# Side-chain swaps in a nanobody designed against a DUF2007 protein

The target was a DUF2007 domain-containing protein from Clostridia, of which the sequence below may represent one domain. Its site comprised a β-strand, neighbouring helices and loops, and the C-terminal tail.

Target sequence: MEWVKLASVRNDLEADLLGGLLDGEGIPVQKKYPRAGQYLKVFLGPVVEVEVWVPVARKEEARRVLEVFLDANPS

Starting nanobody (VHH): EVQLVESGGGLVQPGGSLRLSCAASGYTLLDLTLGWYRQAPGKGREFVAAIDYDGSANYADSVKGRFTISRDNSKNTVYLQMNSLRAEDTAVYYCAASLFADDPPRYWGQGTQVTVSS

Computed backbone of the complex, before any changes:
Amino acid sequence: MEWVKLASVRNDLEADLLGGLLDGEGIPVQKKYPRAGQYLKVFLGPVVEVEVWVPVARKEEARRVLEVFLDANPS
Amino acid sequence: EVQLVESGGGLVQPGGSLRLSCAASGYTLLDLTLGWYRQAPGKGREFVAAIDYDGSANYADSVKGRFTISRDNSKNTVYLQMNSLRAEDTAVYYCAASLFADDPPRYWGQGTQVTVSS
């Protein structure tokens, strides 16, 4: 199974909300913390880059979920 | 909501330089593709430059070698350094943001006027 990055988000809360929507559509999800995230998260405060990854085969479906997520949470 | 605010426009002589800035705020995504478009009077809006989150930049042929796009991810700010300005560079310059590098812009700024005149 080949994976592609869907998006990078500012914090775990946003990543978990997006991940929940993807999971609700049956799209597998992985989170990655590309910048030594656990140590930096604790040391540098709440801003943590979280990458959300999906299977390549589901990329276009996942992009539509992301657009819906952003429209429902317009920030 | 995503807000894009441009600054740095003005009046400059041919051959001169300006640096545009665009501050992005109110967004969840870190990895928006940021860019600049321009619109001269009576013409359509045209692509100038774009830069993705990893720093990869693309330019319109008409500005290559004269304009440089850059970004400061810690400030959520994109810059356009414009050198060797010409009269045909006169336009309103718009900051723009796209969800994906291969998509048209989803968010637009209000624009800043750049005028190149003797």
């Amino acid at each position: 199974m080949e994976w592609v990055k869907l998006a990078s988000v500012r914090n775990d809360l946003e990543a978990d909300l997006l991940g929940g929507l993807l999971d609700g559509e049956g799209i597998p999800v992985q989170k990655k913390y590309p910048r030594a995230g656990q140590y930096l998260k604790v040391f540098l405060g709440p801003v943590v880059e979280v990458e959300v990854w999906v299977p390549v085969a589901r990329k276009e479906e996942a992009r539509r979920v992301l657009e819906v997520f952003l429209d429902a949470n317009p920030s | 909501e995503v807000q894009l605010v441009e600054s740095g426009g003005g009046l400059v002589q041919p051959g001169g330089s300006l640096r545009l800035s665009c501050a992005a705020s109110g967004y969840t995504l870190l990895d928006l593709t940021l860019g600049w478009y321009r619109q001269a009077p009576g013409k359509g809006r045209e692509f100038v430059a774009a830069i993705d989150y990893d720093g990869s930049a693309n330019y319109a042929d008409s500005v290559k070698g004269r304009f440089t796009i850059s970004r400061d991810n810690s400030k959520n700010t994109v810059y356009l350094q414009m050198n060797s300005l010409r009269a045909e560079d006169t336009a309103v310059y718009y900051c723009a943001a796209s969800l994906f590098a291969d998509d048209p812009p989803r968010y637009w700024g209000q624009g800043t006027q750049v005028t190149v005149s003797s």

All structures and effects on binding were computed rather than measured. Residues were numbered sequentially along each chain, without an antibody numbering scheme. Each variant was made by swaps in the working design, the best binder up to that point.

## CDR3 and CDR1 at the target's helices

The predicted verdict on F100Y/R106V was weaker binding. Binder F100 had rested against target R63 and L66, and binder R106 had formed a salt bridge with target D71. The variant could not be placed reliably. Valine cannot make that bridge, but its effect was inseparable from that of the added tyrosine hydroxyl.

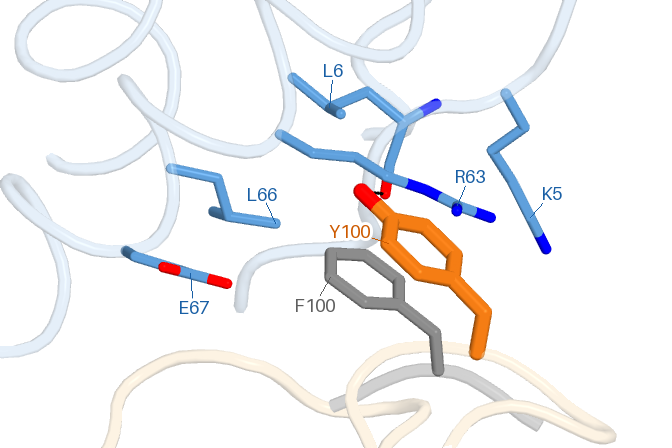
F100Y near target L6, R63 and L66, with the old side chain in gray, the new in orange and target residues in blue. Each close-up shows one of several predicted models, with close polar atoms joined by dashes; the text counts only contacts that most of the models share.

The R106K variant's modelled binding roughly matched that of the working design. Lysine preserved the salt bridge to target D71, suggesting that either long, positive side chain could serve here. Arginine was retained.

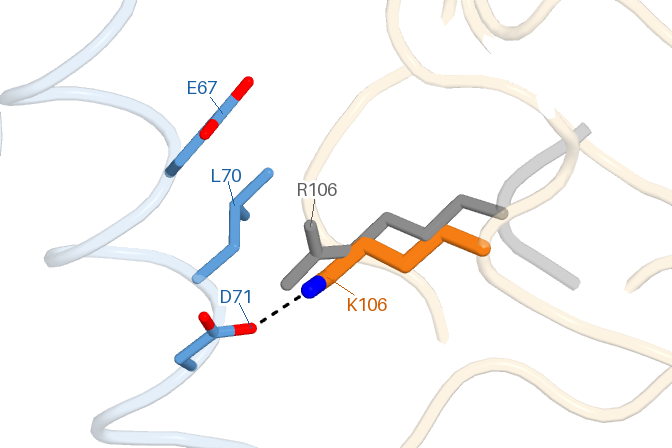
R106K beside target E67, L70 and D71.

The model suggested that T28R raised affinity, and the swap was kept. Threonine in CDR1 had simply lain against target E14. Arginine formed a salt bridge with it, hydrogen-bonded to the backbone of target F69 and lay against F69 and P74. Its longer reach and complementary charge probably both helped.

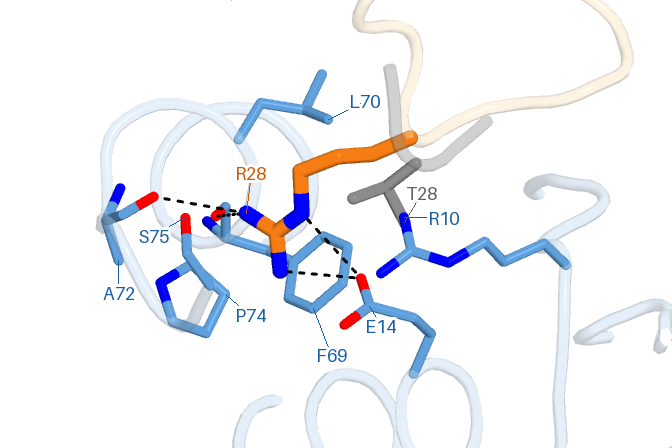
T28R with target E14, F69 and P74.

Compared with the working design, F100S/R106A gave much looser predicted binding. Binder F100 had covered target L6, R63 and L66, while binder R106 had paired with target E67 and D71. No dependable pose emerged, plausibly because the small replacements gave up a hydrophobic contact and a charge pairing at once.

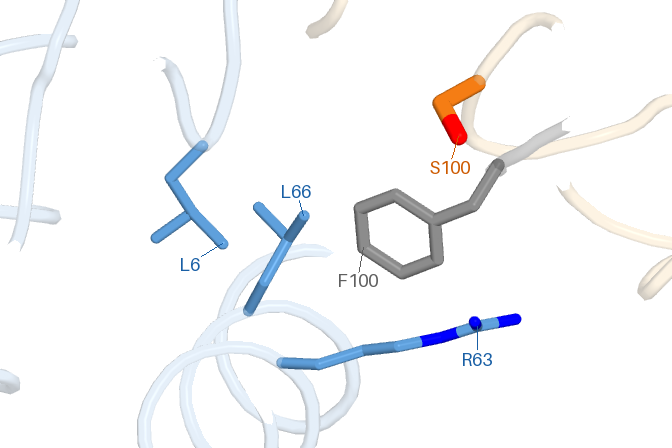
F100S with target L6, R63 and L66.

## CDR1 and CDR2 around the target's strand

With Y27E/Y53R, the binder was expected to bind more readily, and both swaps were carried forward. In CDR2, a hydrogen bond from Y53 to target E49 became a salt bridge from R53, despite the like charge of target R35 nearby. Binder E27 made a backbone hydrogen bond to target R10, which Y27 had only grazed, and binder R106 gained contact with target L70. The new charge pair was a likely contributor, though neither swap was tested alone.

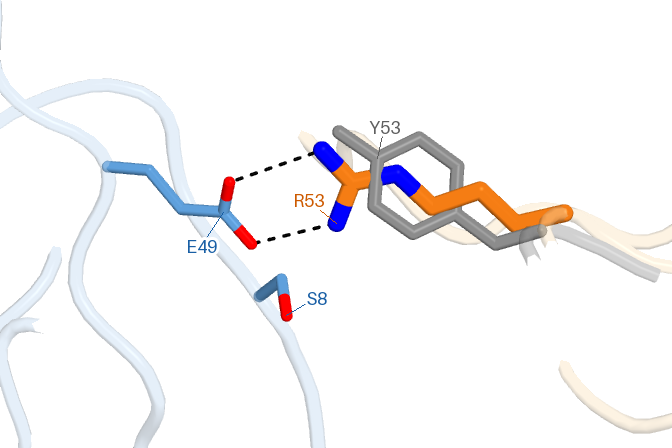
Y53R beside target S8 and E49.

For L29I, computed binding worsened, and leucine stayed. Isoleucine kept leucine's contacts with target L66 and L70 and added A7, while binder R28 gained a backbone hydrogen bond with target R10 and packing against E14. These added contacts did not explain the decline.

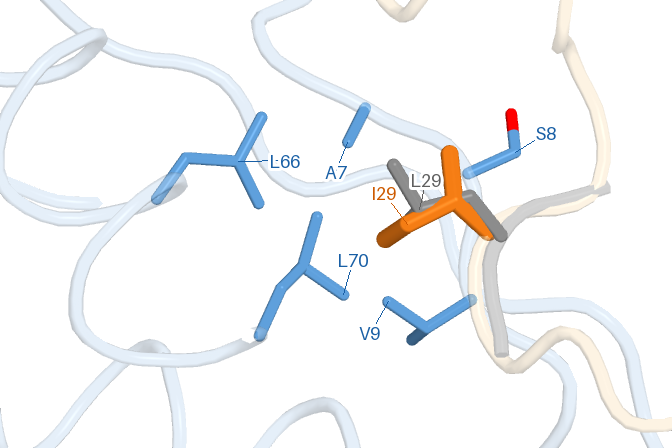
L29I among target A7, L66 and L70.

The E27Y/R28T/A101V variant fell far short of the working design in predicted binding. Binder position 27 kept its backbone bond to target R10, and position 101 had no stable contact in either form. Binder T28 touched target V9 and E14 and bonded to the R10 backbone, but arginine's salt bridge to E14 and its contacts with F69 and L70 disappeared. Binder R106 also left target L70. The shorter reach at position 28 seemed the likeliest cause.

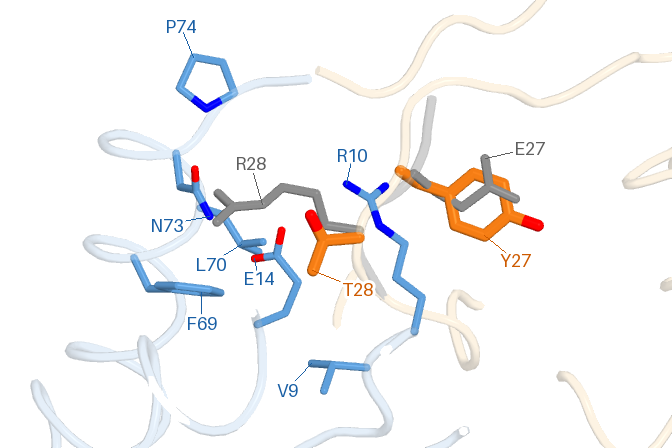
R28T and E27Y with target R10, E14, F69 and L70.

According to the model, L30F left affinity far lower. Phenylalanine retained leucine's backbone pairing with target S8 and its packing against S8, V9, R10 and E49, and also reached V47. However, binder R28 lost its hydrogen bond to the target F69 backbone. The larger ring may have disturbed the seating of CDR1, although the contacts hardly accounted for so large a drop.

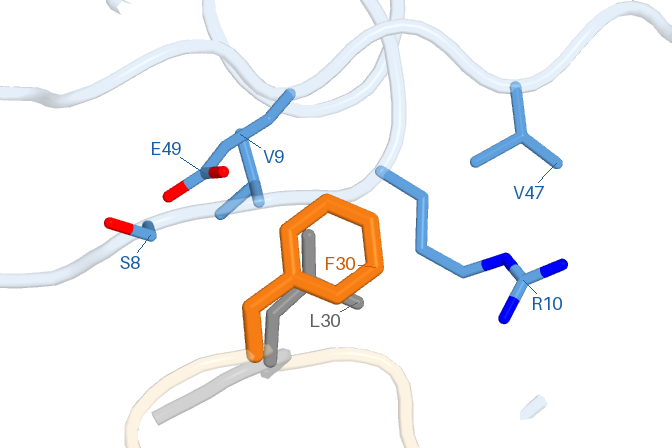
L30F against target S8, V9, R10, V47 and E49.

Relative to the working design, E27Y/R28T/R106A produced much looser modelled binding, with no trustworthy placement on the target. The swaps removed the arginines that had bridged to target E14 and D71 and had both touched L70. The earlier variant carrying E27Y/R28T had still held a pose, which suggested that R106 helped to anchor the binder.

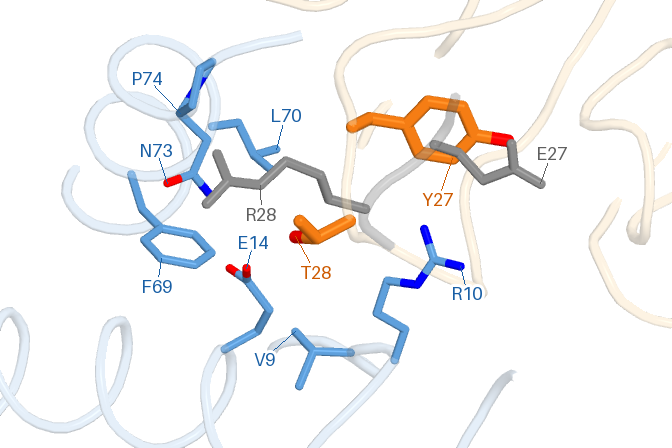
R28T and E27Y near target V9, R10, E14 and F69.

## The hydrophobic patch and its polar rim

Carrying F100M/D103S, the binder was predicted to bind far less readily, and its position became uncertain. Serine removed a negative charge that had sat close to target E67, which in principle should have eased repulsion. Any such benefit may have been outweighed by exchanging the rigid ring on target L6, R63 and L66 for flexible methionine.

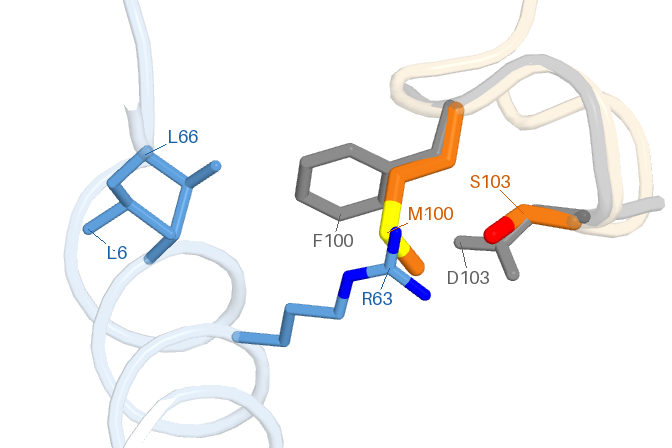
F100M and D103S laid onto the earlier design's pose, with target L6, R63 and L66.

The computed verdict on L29H was a large loss of binding. Leucine had nestled against target L66 and L70, whereas the histidine variant found no convincing pose. A polar imidazole was probably a poor partner for those aliphatic side chains, which offer no hydrogen bonds to replace lost water.

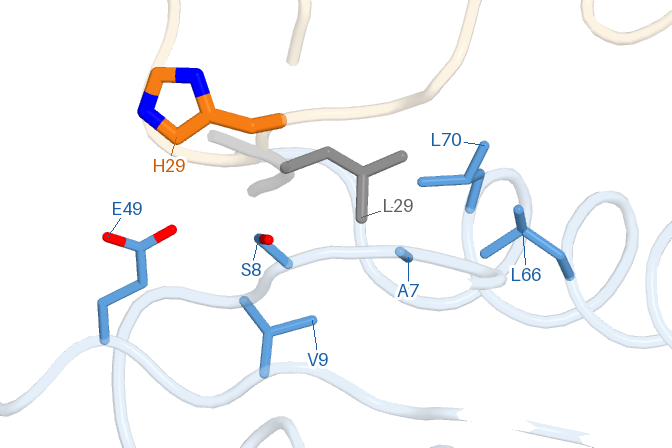
L29H among target A7, L66 and L70.

The E27Q/D103S variant outperformed the working design in predicted binding and replaced it. Binder Q27 only brushed target R10, giving up a backbone hydrogen bond, and binder S103 made marginal contact with target R63. With so little new contact, relief of the repulsion between binder D103 and target E67 was a plausible explanation. The result also pointed to methionine as the liability in F100M/D103S.

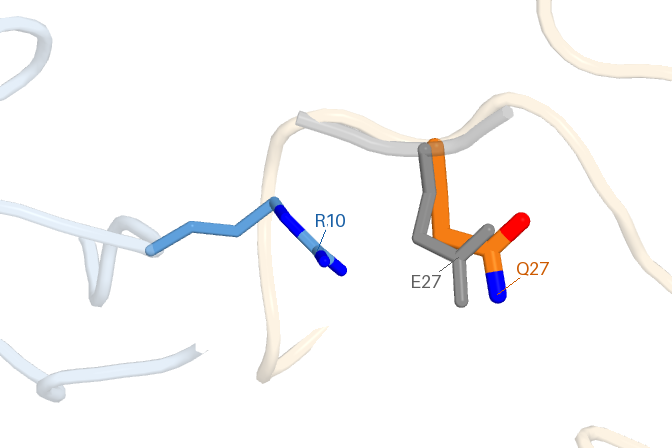
E27Q beside target R10.

## Contacts spanning strand, helix and tail

The model put affinity far lower after R28Q/D31K/F100W. Binder D31 had formed a salt bridge with target K5; lysine instead paired with target E49, close to the like-charged R35. The pose shifted, with binder D54 taking up target K5 and binder L29 leaving target A7, L66 and L70 for E14. Binder Q28 scarcely reached target R10 and E14, although binder W100 gained a hydrogen bond to the target L6 backbone. The charge reversal may have driven this displacement.

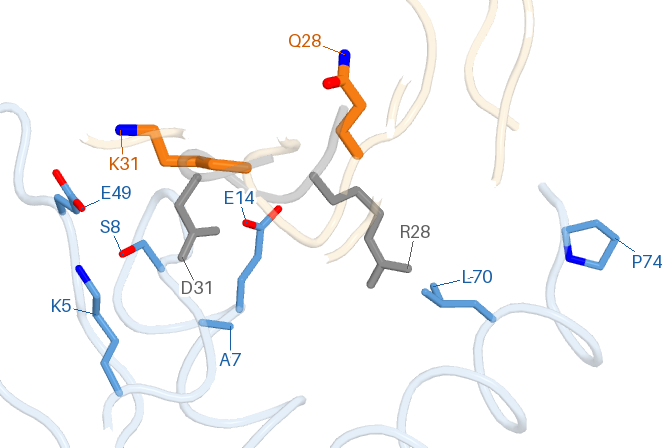
R28Q and D31K with target K5, S8, E14 and E49.

Set against the working design, D31Q/R53D/F100M gave much looser computed binding. Binder Q31 hydrogen-bonded to target K5 and E49 but lost aspartate's salt bridge and its hold on A7 and S8. Binder D53 paired with target K5, whereas arginine had paired with E49. Methionine kept target L6 and R63 but exchanged L66 for K59. New contacts from binder L99 to target L66 and from binder D102 to target K59 apparently did not compensate.

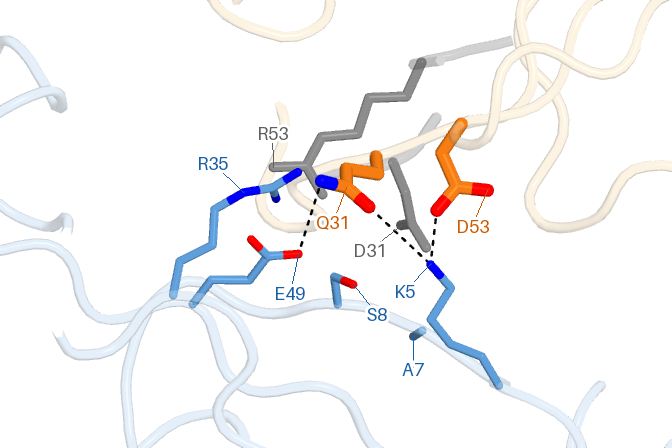
D31Q and R53D with target K5, S8, R35 and E49.

Once R28K/L29G/Y107H was introduced, the binder was expected to bind far less readily, and no reliable complex was obtained. Glycine removed the side chain that had met target A7, L66 and L70, and probably made CDR1 more flexible. Lysine kept the charge at position 28, and binder Y107 had only skimmed target L70, so L29G was the main suspect, though it was not isolated.

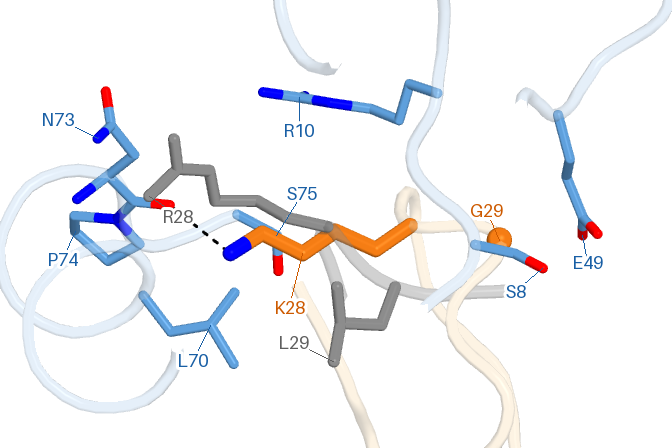
R28K and L29G with target S8, R10, L70 and P74.

For R28Q/L29I/F100W, predicted binding improved, and all three swaps were kept. Binder Q28 gave up the bridge to target E14 but paired with the R10 backbone, lay against R10, L70 and S75, and hydrogen-bonded to the tail's backbone at N73 and S75. Binder I29 held target A7, L66 and L70. Tryptophan kept phenylalanine's contacts, added a hydrogen bond to the target L6 backbone and reached target E67, which binder L99 released.

L29I alone had been unfavorable in an earlier background, so its cost was either offset or dependent on its neighbours. R28Q/F100W had fared poorly alongside D31K, which strengthened the case against that charge reversal.

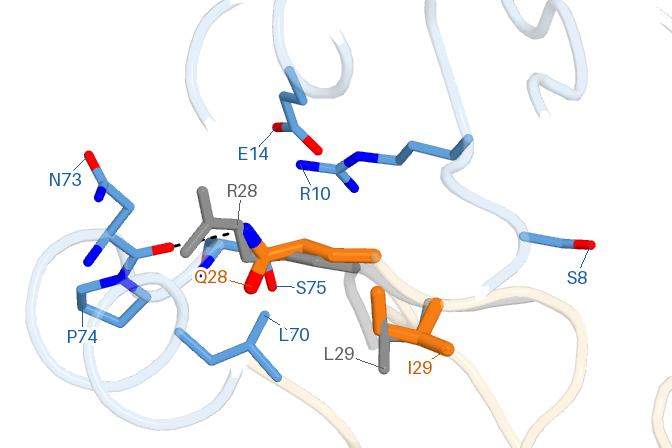
R28Q and L29I with target R10, L70, N73 and S75.

## The flanks of CDR3 and the strand edge

The L99E/S103G variant greatly underperformed the working design in modelled binding and lacked a well-defined pose. Binder L99 had leaned on target L70, while binder S103 had hardly touched target R63. Glutamate presumably suited neither that leucine nor the nearby acidic target residues E67 and D71, and glycine may have loosened the loop.

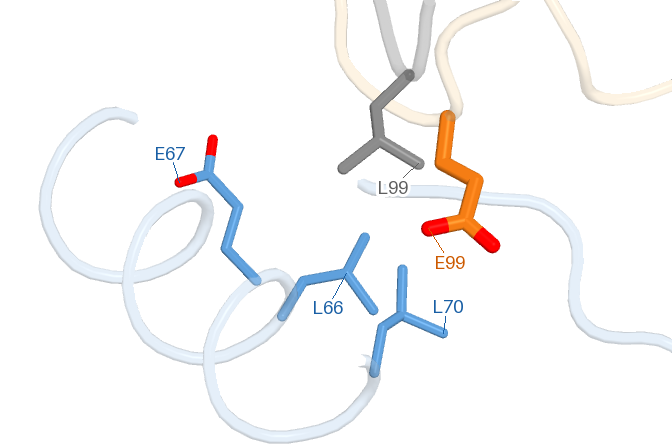
L99E laid onto the earlier design's pose, with target L66, E67 and L70.

The model indicated that R106P left affinity far lower, with the binder's placement unresolved. Arginine had rested on target L70 and bridged to D71. This single swap showed that the position mattered to the prediction, although proline could have acted by constraining the backbone as well as by removing the charge.

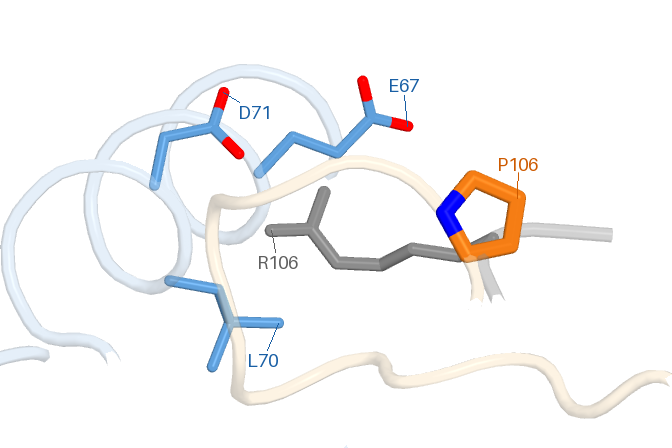
R106P laid onto the earlier design's pose, with target E67, L70 and D71.

Compared with the working design, L30V/R106V produced much looser predicted binding and no credible pose. Binder L30 had stretched across target S8, V9, R10 and E49, a surface that the shorter, β-branched valine may have covered poorly. Valine at binder position 106 could not bridge to target D71, and either change could have contributed.

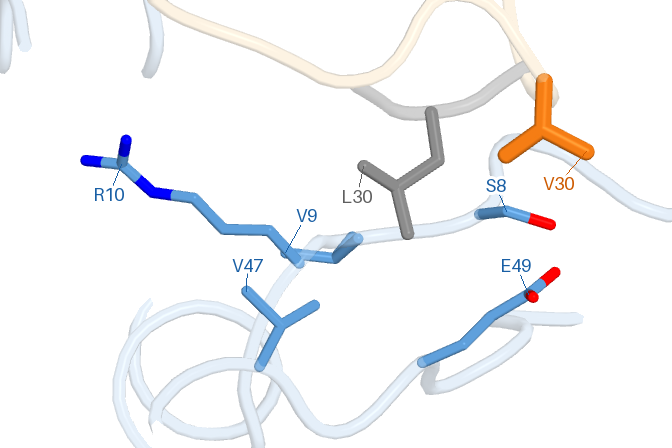
L30V laid onto the earlier design's pose, with target S8, V9, R10 and E49.

## The interface as a whole

The best design overall was the one obtained with R28Q/L29I/F100W, which differed from the start by Y27Q/T28Q/L29I/Y53R/F100W/D103S. Its predicted binding was far better than that of the starting nanobody, and its interface was modelled with confidence. Binder E1 and G26 also made backbone hydrogen bonds to target S75.

Final nanobody: EVQLVESGGGLVQPGGSLRLSCAASGQQILDLTLGWYRQAPGKGREFVAAIDRDGSANYADSVKGRFTISRDNSKNTVYLQMNSLRAEDTAVYYCAASLWADSPPRYWGQGTQVTVSS

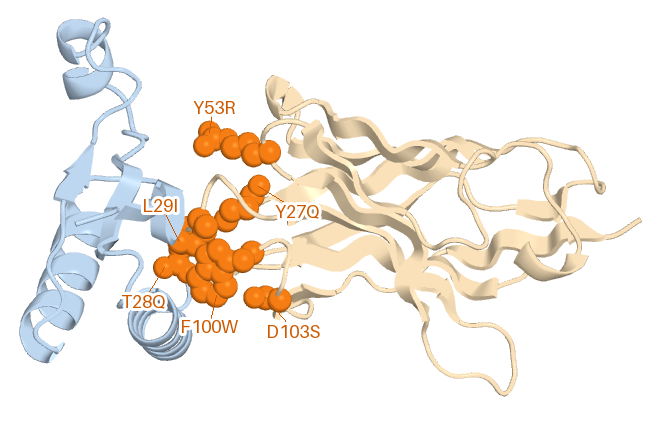
The final complex, with the target in pale blue, the binder in pale orange and side chains that differ from the start as orange spheres.

Along the target's strand, the predictions favored binder L30 pairing with the backbone of target S8, supported by an acid at binder position 31 for target K5 and arginine at 53 for target E49. The patch formed by target L6, L66 and L70 preferred aliphatic side chains at binder positions 29 and 99, with phenylalanine or tryptophan at 100. At the rim, the better designs kept a long, positive side chain at binder position 106 for target D71 and a long, polar one at 28 that reached toward the tail. They also carried neutral serine at 103 and retained binder D102, never varied, opposite target R63.

The predictions disfavored histidine at binder position 29, phenylalanine at 30 and proline at 106. Combined swaps argued less directly against glycine at 29, loss of the acid at 31, acids at 53, 99 or 103, serine or methionine at 100, and small, uncharged residues at 106.